The binder covers a patch of a bacterial 4Fe4S-binding SPASM domain-containing protein made up of an exposed, largely hydrophobic strand, the turn that follows it, and neighbouring loops and a helix. All structures and outcomes here are inferred by computation, not measured.

Target sequence: MLTLSRDNMDQVIPLAESLTGSVERLTFNRLSQVGEGASLEIPTKNRLISFMKQYLVASRTSKILGFKDNLFNIFRHHYHRPLFGGCTHFGCGAAFNFFALLPDGEVHACRKFPSRIGNILENDMNSIYESKAARQYRQGCQACKGCPVRKKCGGCLAVSYGQGSDVFKDKDPHCFMAEREEVLANF

Starting sequence of the 63-residue minibinder: MPKIELRPDMEGGKVLHFEVKDDVMEVANGKYTLYVELLDDKTARITRVNNETGEVRERIAKL

Modelled complex:
Amino acid sequence: MLTLSRDNMDQVIPLAESLTGSVERLTFNRLSQVGEGASLEIPTKNRLISFMKQYLVASRTSKILGFKDNLFNIFRHHYHRPLFGGCTHFGCGAAFNFFALLPDGEVHACRKFPSRIGNILENDMNSIYESKAARQYRQGCQACKGCPVRKKCGGCLAVSYGQGSDVFKDKDPHCFMAEREEVLANF
Amino acid sequence: MPKIELRPDMEGGKVLHFEVKDDVMEVANGKYTLYVELLDDKTARITRVNNETGEVRERIAKL
């Protein structure tokens, strides 16, 4: 899996071409600006849309390009295609499909950003899963309420956190669901 | 149950070597080492060692 940043976007498809025959699958995830990633820049929304269009076109002939980013469901919605499962089969999987467990016993909703939902030294894992904090992370951002792709999307909370957004209120900074049809059209 | 990933810190921290020996998983950072021993598919022995003081805290947790 390749972490996508502003600096490496033009290299992804050429890399997939060079790795064909050597690697079974290439996917990407968007950068979370946390820890060592904090000094890196994310792509602009328009550049990401352009990149994802190029990726869709390249995927028609590539033997190794795969799909993980939930935002591809925006395209599928606009093309009247069935939604795909996204990152975890159910969109963003924070506190739903995965937890992170740290050396101090803290449990976090996602490994990519600070998202404490409990401590395994204090509570059993089922109690942590049912905690108020864990439920908030599973609900995601309020701005996604009523979105037609929500159950297979929700963006990425880690990308939102890394940009300084409120993960419980604000949508993913790359969300392009509101863009005009001509912007989302191919060709 | 969610997939549990053992991490030394949030992304960007120093990655330590993970070893699984006799169904015991280990994760550490500078201050703490955590051992997770699976007793069965629903329970684990959790042991936290403070690397600075040697203090140990242990419990049996349901997963």

At the start, the binder's first strand pairs with target F99 and L101, its middle strands cover the turn at target P103 and D104, and its last two strands lie along target I120 to M125. Every substitution is made in the binder, and each design is compared with its parent, the best design so far.

What happens with R to K at position 7 and R to D at position 59? Predicted affinity falls sharply. In the parent, R7 pairs with the backbone of target L101, while R59 hydrogen-bonds to the backbone of target I120 and forms a salt bridge with D124. The variant cannot be placed reliably. An aspartate could repel target D124, though the two substitutions are not tested apart.

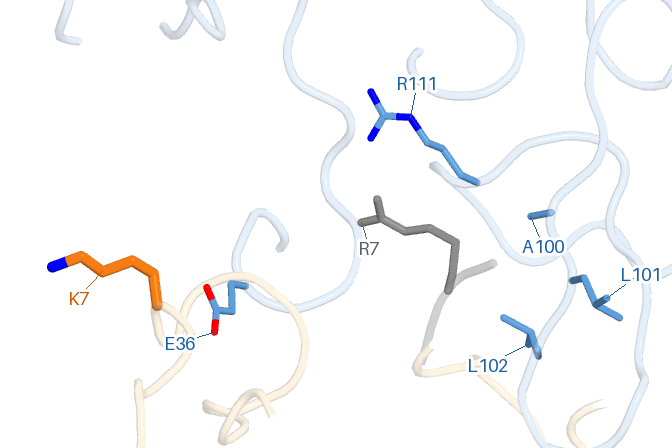
R to K at position 7, overlaid on the parent's pose, with the old side chain gray, the new one orange and target residues including L101 and R111 blue. These views use one predicted model apiece and draw its polar contacts as dashes; some don't hold up in repeat predictions, and the text doesn't count them.

How does the first strand respond to E to Q at position 5 and L to E at position 6? This design is predicted to bind worse. E5 loses its backbone bonds to target F99 and L101 and its salt bridge with R111, and L6's packing against target L101 disappears. The binder shifts, and neither new residue holds a steady contact. A charge probably suits this hydrophobic surface poorly.

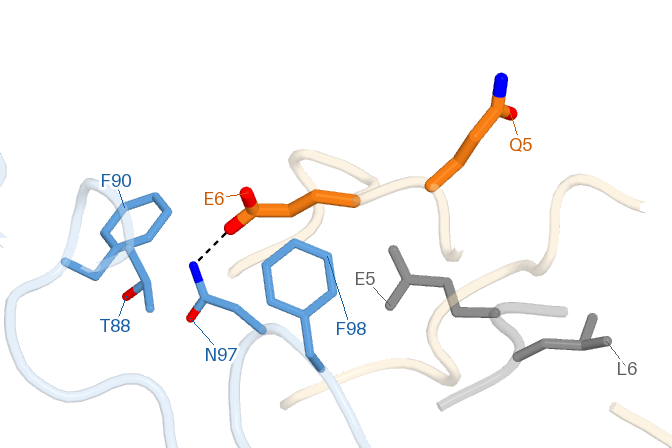
E to Q at position 5 and L to E at position 6, with the parent overlaid on the new pose near target N97 and F98.

What about E to I at position 5 with R to Q at position 59? The pair underperforms in silico. I5 keeps the backbone pairing and trades the salt bridge for packing against target F98 and R111. Q59 still touches target L121 but lacks arginine's bonds to I120 and D124, a plausible source of the loss.

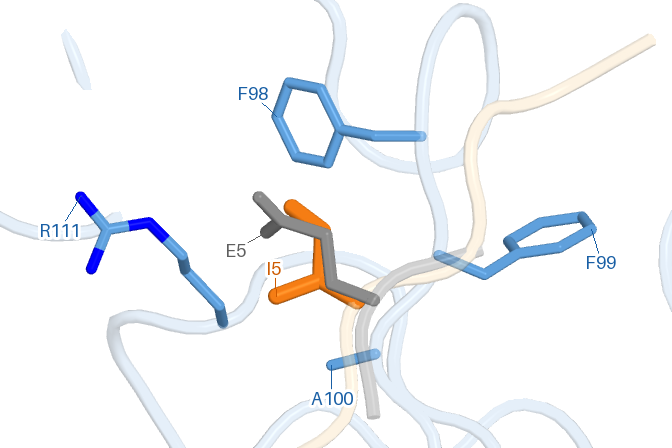
E to I at position 5, beside target F98, F99 and R111.

What follows from N to D at position 29 and K to Q at position 62? Predicted affinity rises greatly, and this design becomes the parent. Local contacts do not explain it: loop residue 29 still rests on target P103, and residue 62 still bonds through its backbone to target D124 and M125. The pose shifts, however, with binder P2 leaving target F96, F98 and F99, and binder K3 reaching target A100 and R111. Neither substitution can be credited alone.

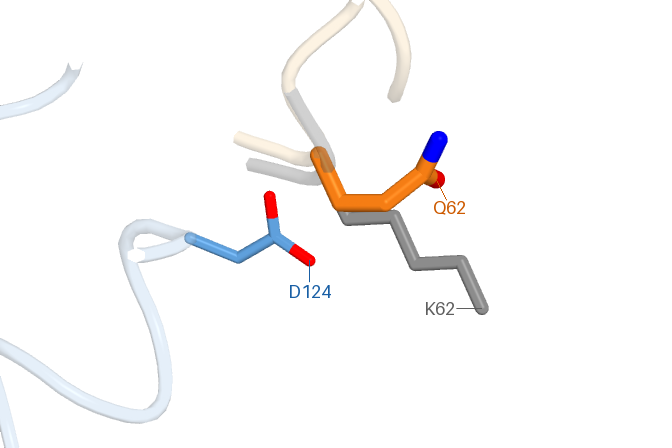
K to Q at position 62, beside target D124.

How do L to F at position 34 and I to P at position 46 fare? They are expected to reduce affinity severely, and no dependable pose emerges. The parent's L34 fits against target L101, P103 and G105, and its I46 against target I120 and L121. Phenylalanine may crowd the turn, while proline, lacking a backbone NH, may disrupt the binder's fifth strand.

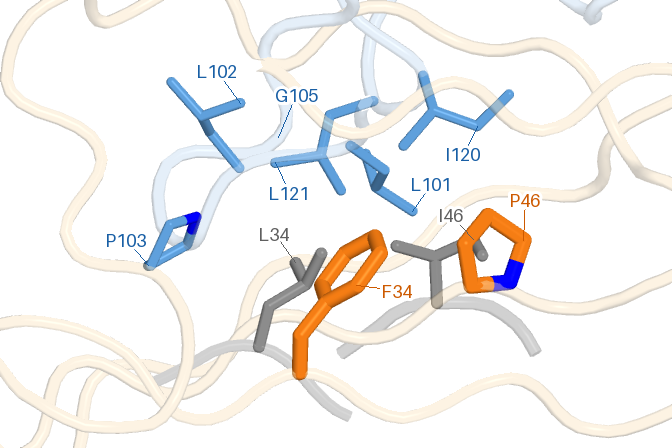
L to F at position 34 and I to P at position 46, overlaid on the parent's pose near target P103, I120 and L121.

What do A to S at position 28 and R to K at position 57 do? The design is predicted to bind much worse. Residue 28 only grazes target P103 in either form. R57 packs against target L121 and bonds to its backbone, whereas K57 hardly reaches it. The pose also shifts, and binder K3 loses target A100 and R111. Which substitution drives this is unclear.

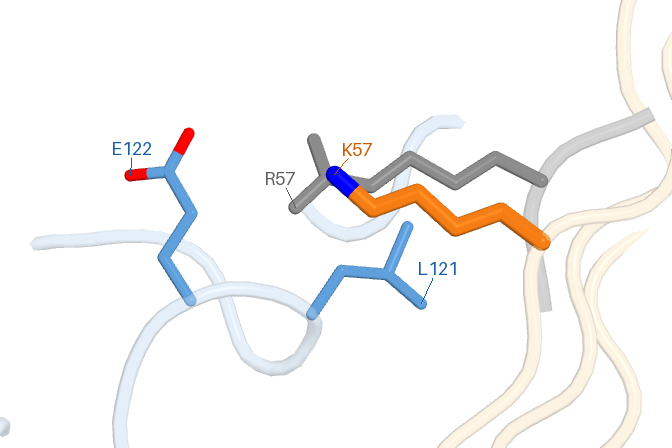
R to K at position 57, beside target L121 and E122.

What comes of K to E at position 3 with P to K at position 8? Predicted affinity is about the same, so the parent stays. E3 keeps target A100 and R111 but loses L102 and the hydrogen bond to R111. Where P8 lies against target N97 and F99, K8 hydrogen-bonds to N97 and Y129. Gains and losses may cancel.

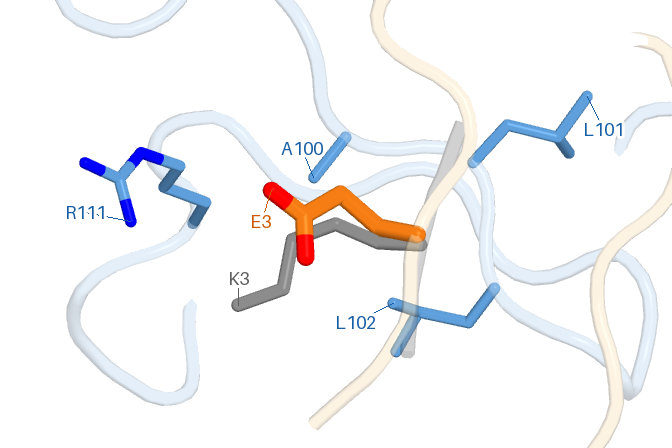
K to E at position 3, beside target A100, L102 and R111.

And K to A at position 3 with E to I at position 5? This design outperforms the parent in silico and replaces it. A3 retains only target A100, but I5 packs against A100 and R111, where E5 merely brushes target F98 and F99. Binder M1 also gains a backbone bond to target R111 and contact with F113. A small residue beside a hydrophobic one may let this end of the chain settle closer.

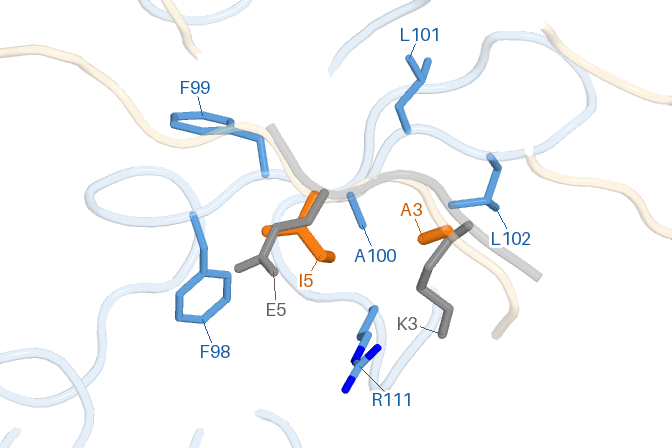
K to A at position 3 and E to I at position 5, near target A100 and R111.

How does the binder take I to F at position 4 and P to W at position 8? Predicted affinity falls. F4 keeps the backbone bond to target L101 but loses isoleucine's packing there. W8 reaches beyond proline's contacts to target M125 and Y129, yet binder F18 loses target F99 and Y129, and M1 loses its backbone bond. The larger rings may displace existing contacts.

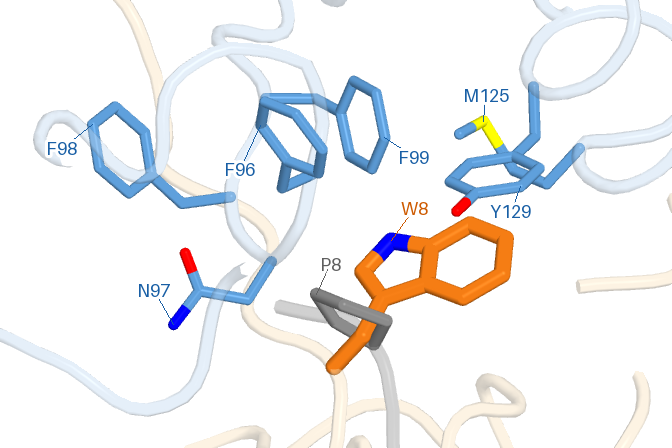
P to W at position 8, among target N97, F99, M125 and Y129.

What is the effect of D to R at position 29 and L to P at position 34? The design underperforms by a wide margin in silico. Both parent residues touch target P103, and the variant has no trustworthy placement. Proline may distort the fourth strand, although the charge reversal could also contribute.

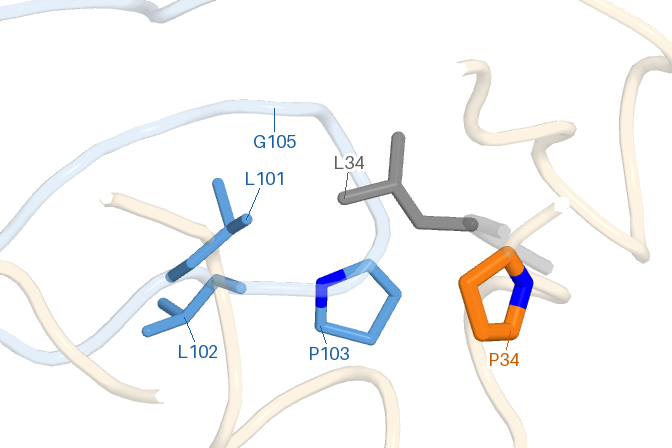
L to P at position 34, overlaid on the parent's pose near target L101, P103 and G105.

At the C-terminus, what do A to T at position 61 and L to A at position 63 bring? They are expected to reduce affinity. T61 keeps alanine's contact with target I120 and adds a hydrogen bond to D124, while residue 63 stays at the fringe of the interface. Elsewhere, binder F18 loses target F99 and Y129, which may outweigh the new bond.

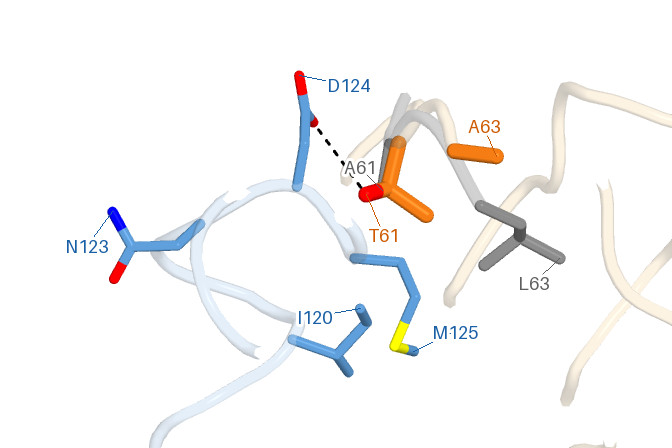
A to T at position 61 and L to A at position 63, near target I120, D124 and M125.

How do L to I at position 6 and R to Y at position 48 compare with the parent? Predicted binding is essentially unchanged, and neither is kept. I6 preserves leucine's contacts with target F99 and M125 and adds L101. Y48 loses arginine's hydrogen bond to the backbone of target D104 but still packs against D104 and L121, suggesting that this bond is dispensable here.

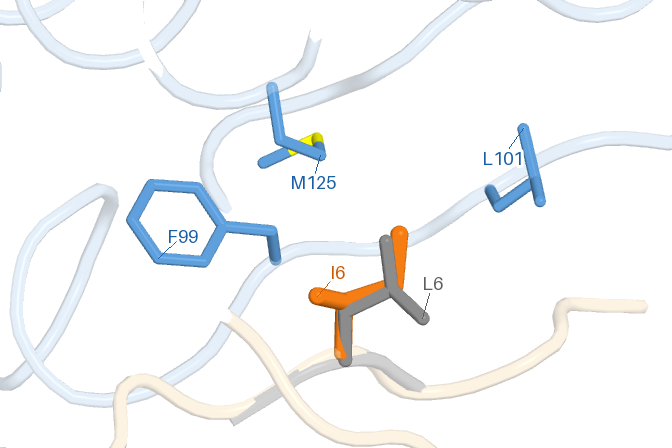
L to I at position 6, among target F99, L101 and M125.

What about D to E at position 29 with L to W at position 34? Predicted affinity drops steeply. The parent's residues both sit against the turn at target P103, but the variant's pose is too uncertain to read. Tryptophan may be too large for the space that leucine fills.

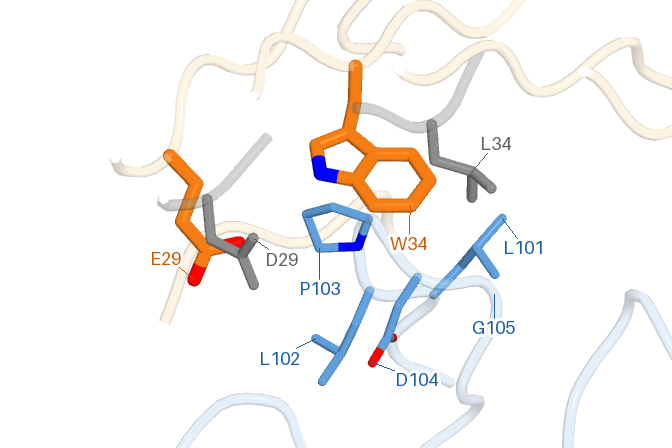
L to W at position 34 and D to E at position 29, near target L101, P103 and G105.

What if P to E at position 8 accompanies L to F at position 34? The design is predicted to bind far worse, with no reliable pose. P8's place against target N97 and F99 may not suit a charge. Still, both designs carrying F34 fare badly with different partners, which points toward crowding at position 34.

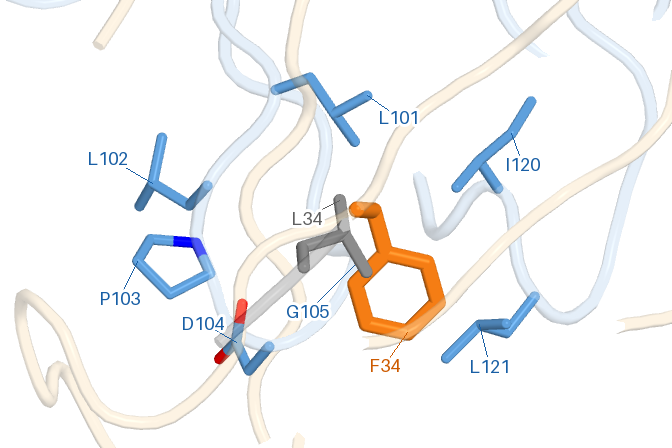
L to F at position 34, overlaid on the parent's pose near target L101, P103 and G105.

Where do Y to F at position 32 and R to K at position 57 lead? Predicted affinity holds level, and the parent stays. F32 covers target P103 and D104 as tyrosine does, so the hydroxyl seems unnecessary. K57 again gives up the bond to target L121. The earlier large loss with K57 may therefore reflect S28 or the different parent.

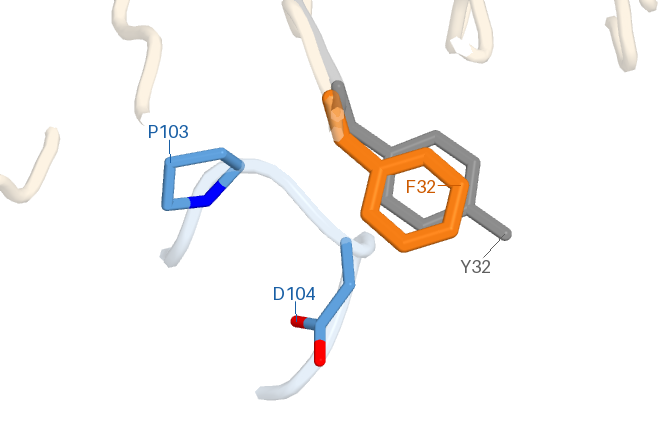
Y to F at position 32, beside target P103 and D104.

What results from A to I at position 28 and R to Y at position 59? A large reduction in affinity is expected. I28, like alanine, only skims target P103. Y59 keeps target L121 but loses arginine's contacts with I120, N123 and D124, and binder Q62 loses its bond to target D124. Those polar contacts probably matter, though I28 may share the blame.

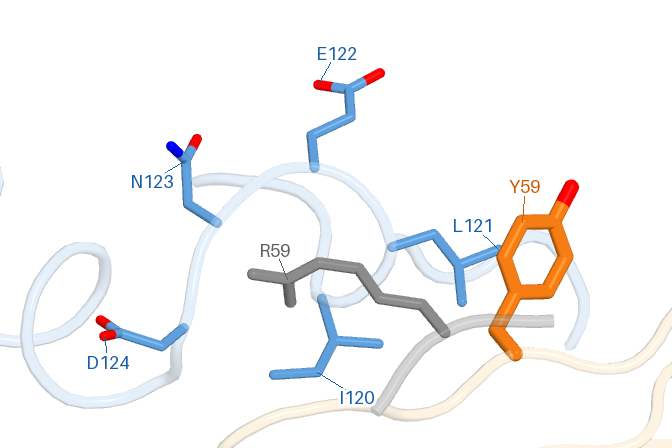
R to Y at position 59, beside target I120, L121, N123 and D124.

How do L to M at position 6 and L to T at position 34 perform? They roughly match the parent in silico and are not carried forward. M6 keeps leucine's contacts and adds packing against target F99 and V107. T34 gives up target L101 and G105 but stays on P103 and hydrogen-bonds to its backbone. A smaller residue apparently fits here, at least alongside M6.

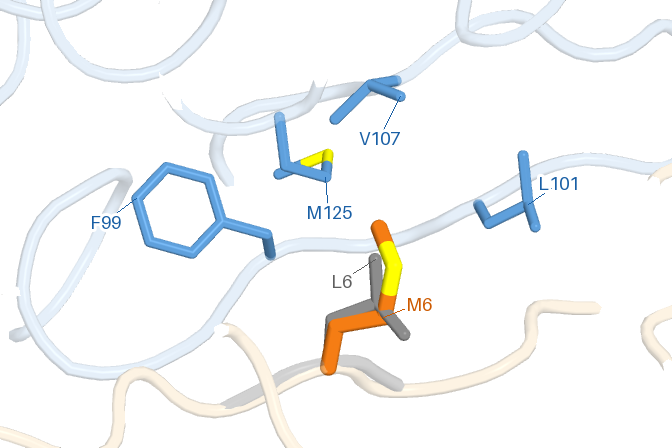
L to M at position 6, among target F99, V107 and M125.

What happens with V to E at position 36 and R to E at position 48? Predicted affinity falls a long way, and the binder finds no convincing placement. In the parent, V36 lies just within reach of target L101, and R48 contacts target D104 and L121. The glutamates would put negative charge near a hydrophobic residue and an acidic one, and either could be costly.

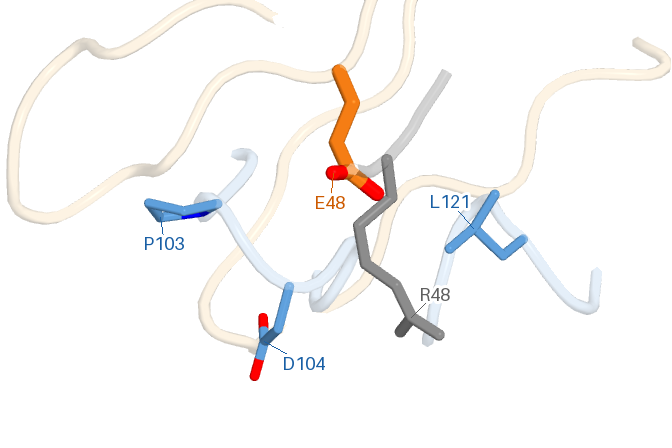
R to E at position 48, overlaid on the parent's pose near target P103, D104 and L121.

The best design overall is predicted to bind far better than the start. It carries K to A at position 3, E to I at position 5, N to D at position 29 and K to Q at position 62.

Final sequence: MPAIILRPDMEGGKVLHFEVKDDVMEVADGKYTLYVELLDDKTARITRVNNETGEVRERIAQL

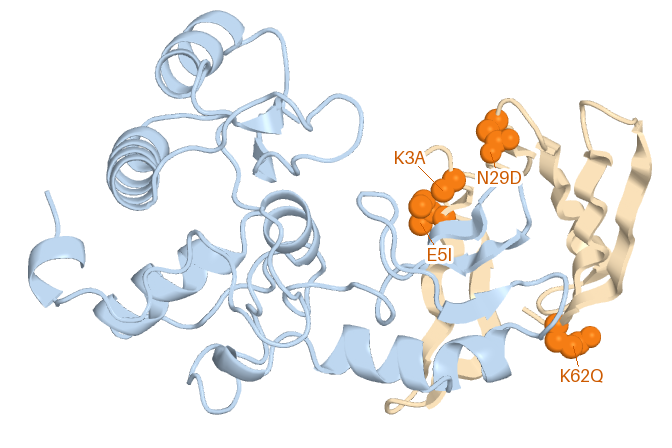
The final complex, with the target pale blue, the binder pale orange and side chains that differ from the start as orange spheres.

The predictions favor a binder that pairs backbone to backbone with target L101 and F99 through positions 4 and 6, using aliphatic side chains there. They favor a small residue at 3 together with a hydrophobic one at 5, and binder F18 resting on target F99 and Y129. Over the turn at target P103, they favor an aromatic ring at 32 and a modestly sized residue at 34. D29 and Q62 are favored as a pair, for reasons the contacts leave open. Along target I120 to D124, the preferred arrangement has hydrophobic I46, arginine or tyrosine at 48, and arginine at 59.

Because substitutions come in pairs, the cautions are inferences: avoid large rings at 34, proline in the middle strands, replacing R59, acidic residues at 6, 36 or 48, and new contacts that come at the expense of existing packing.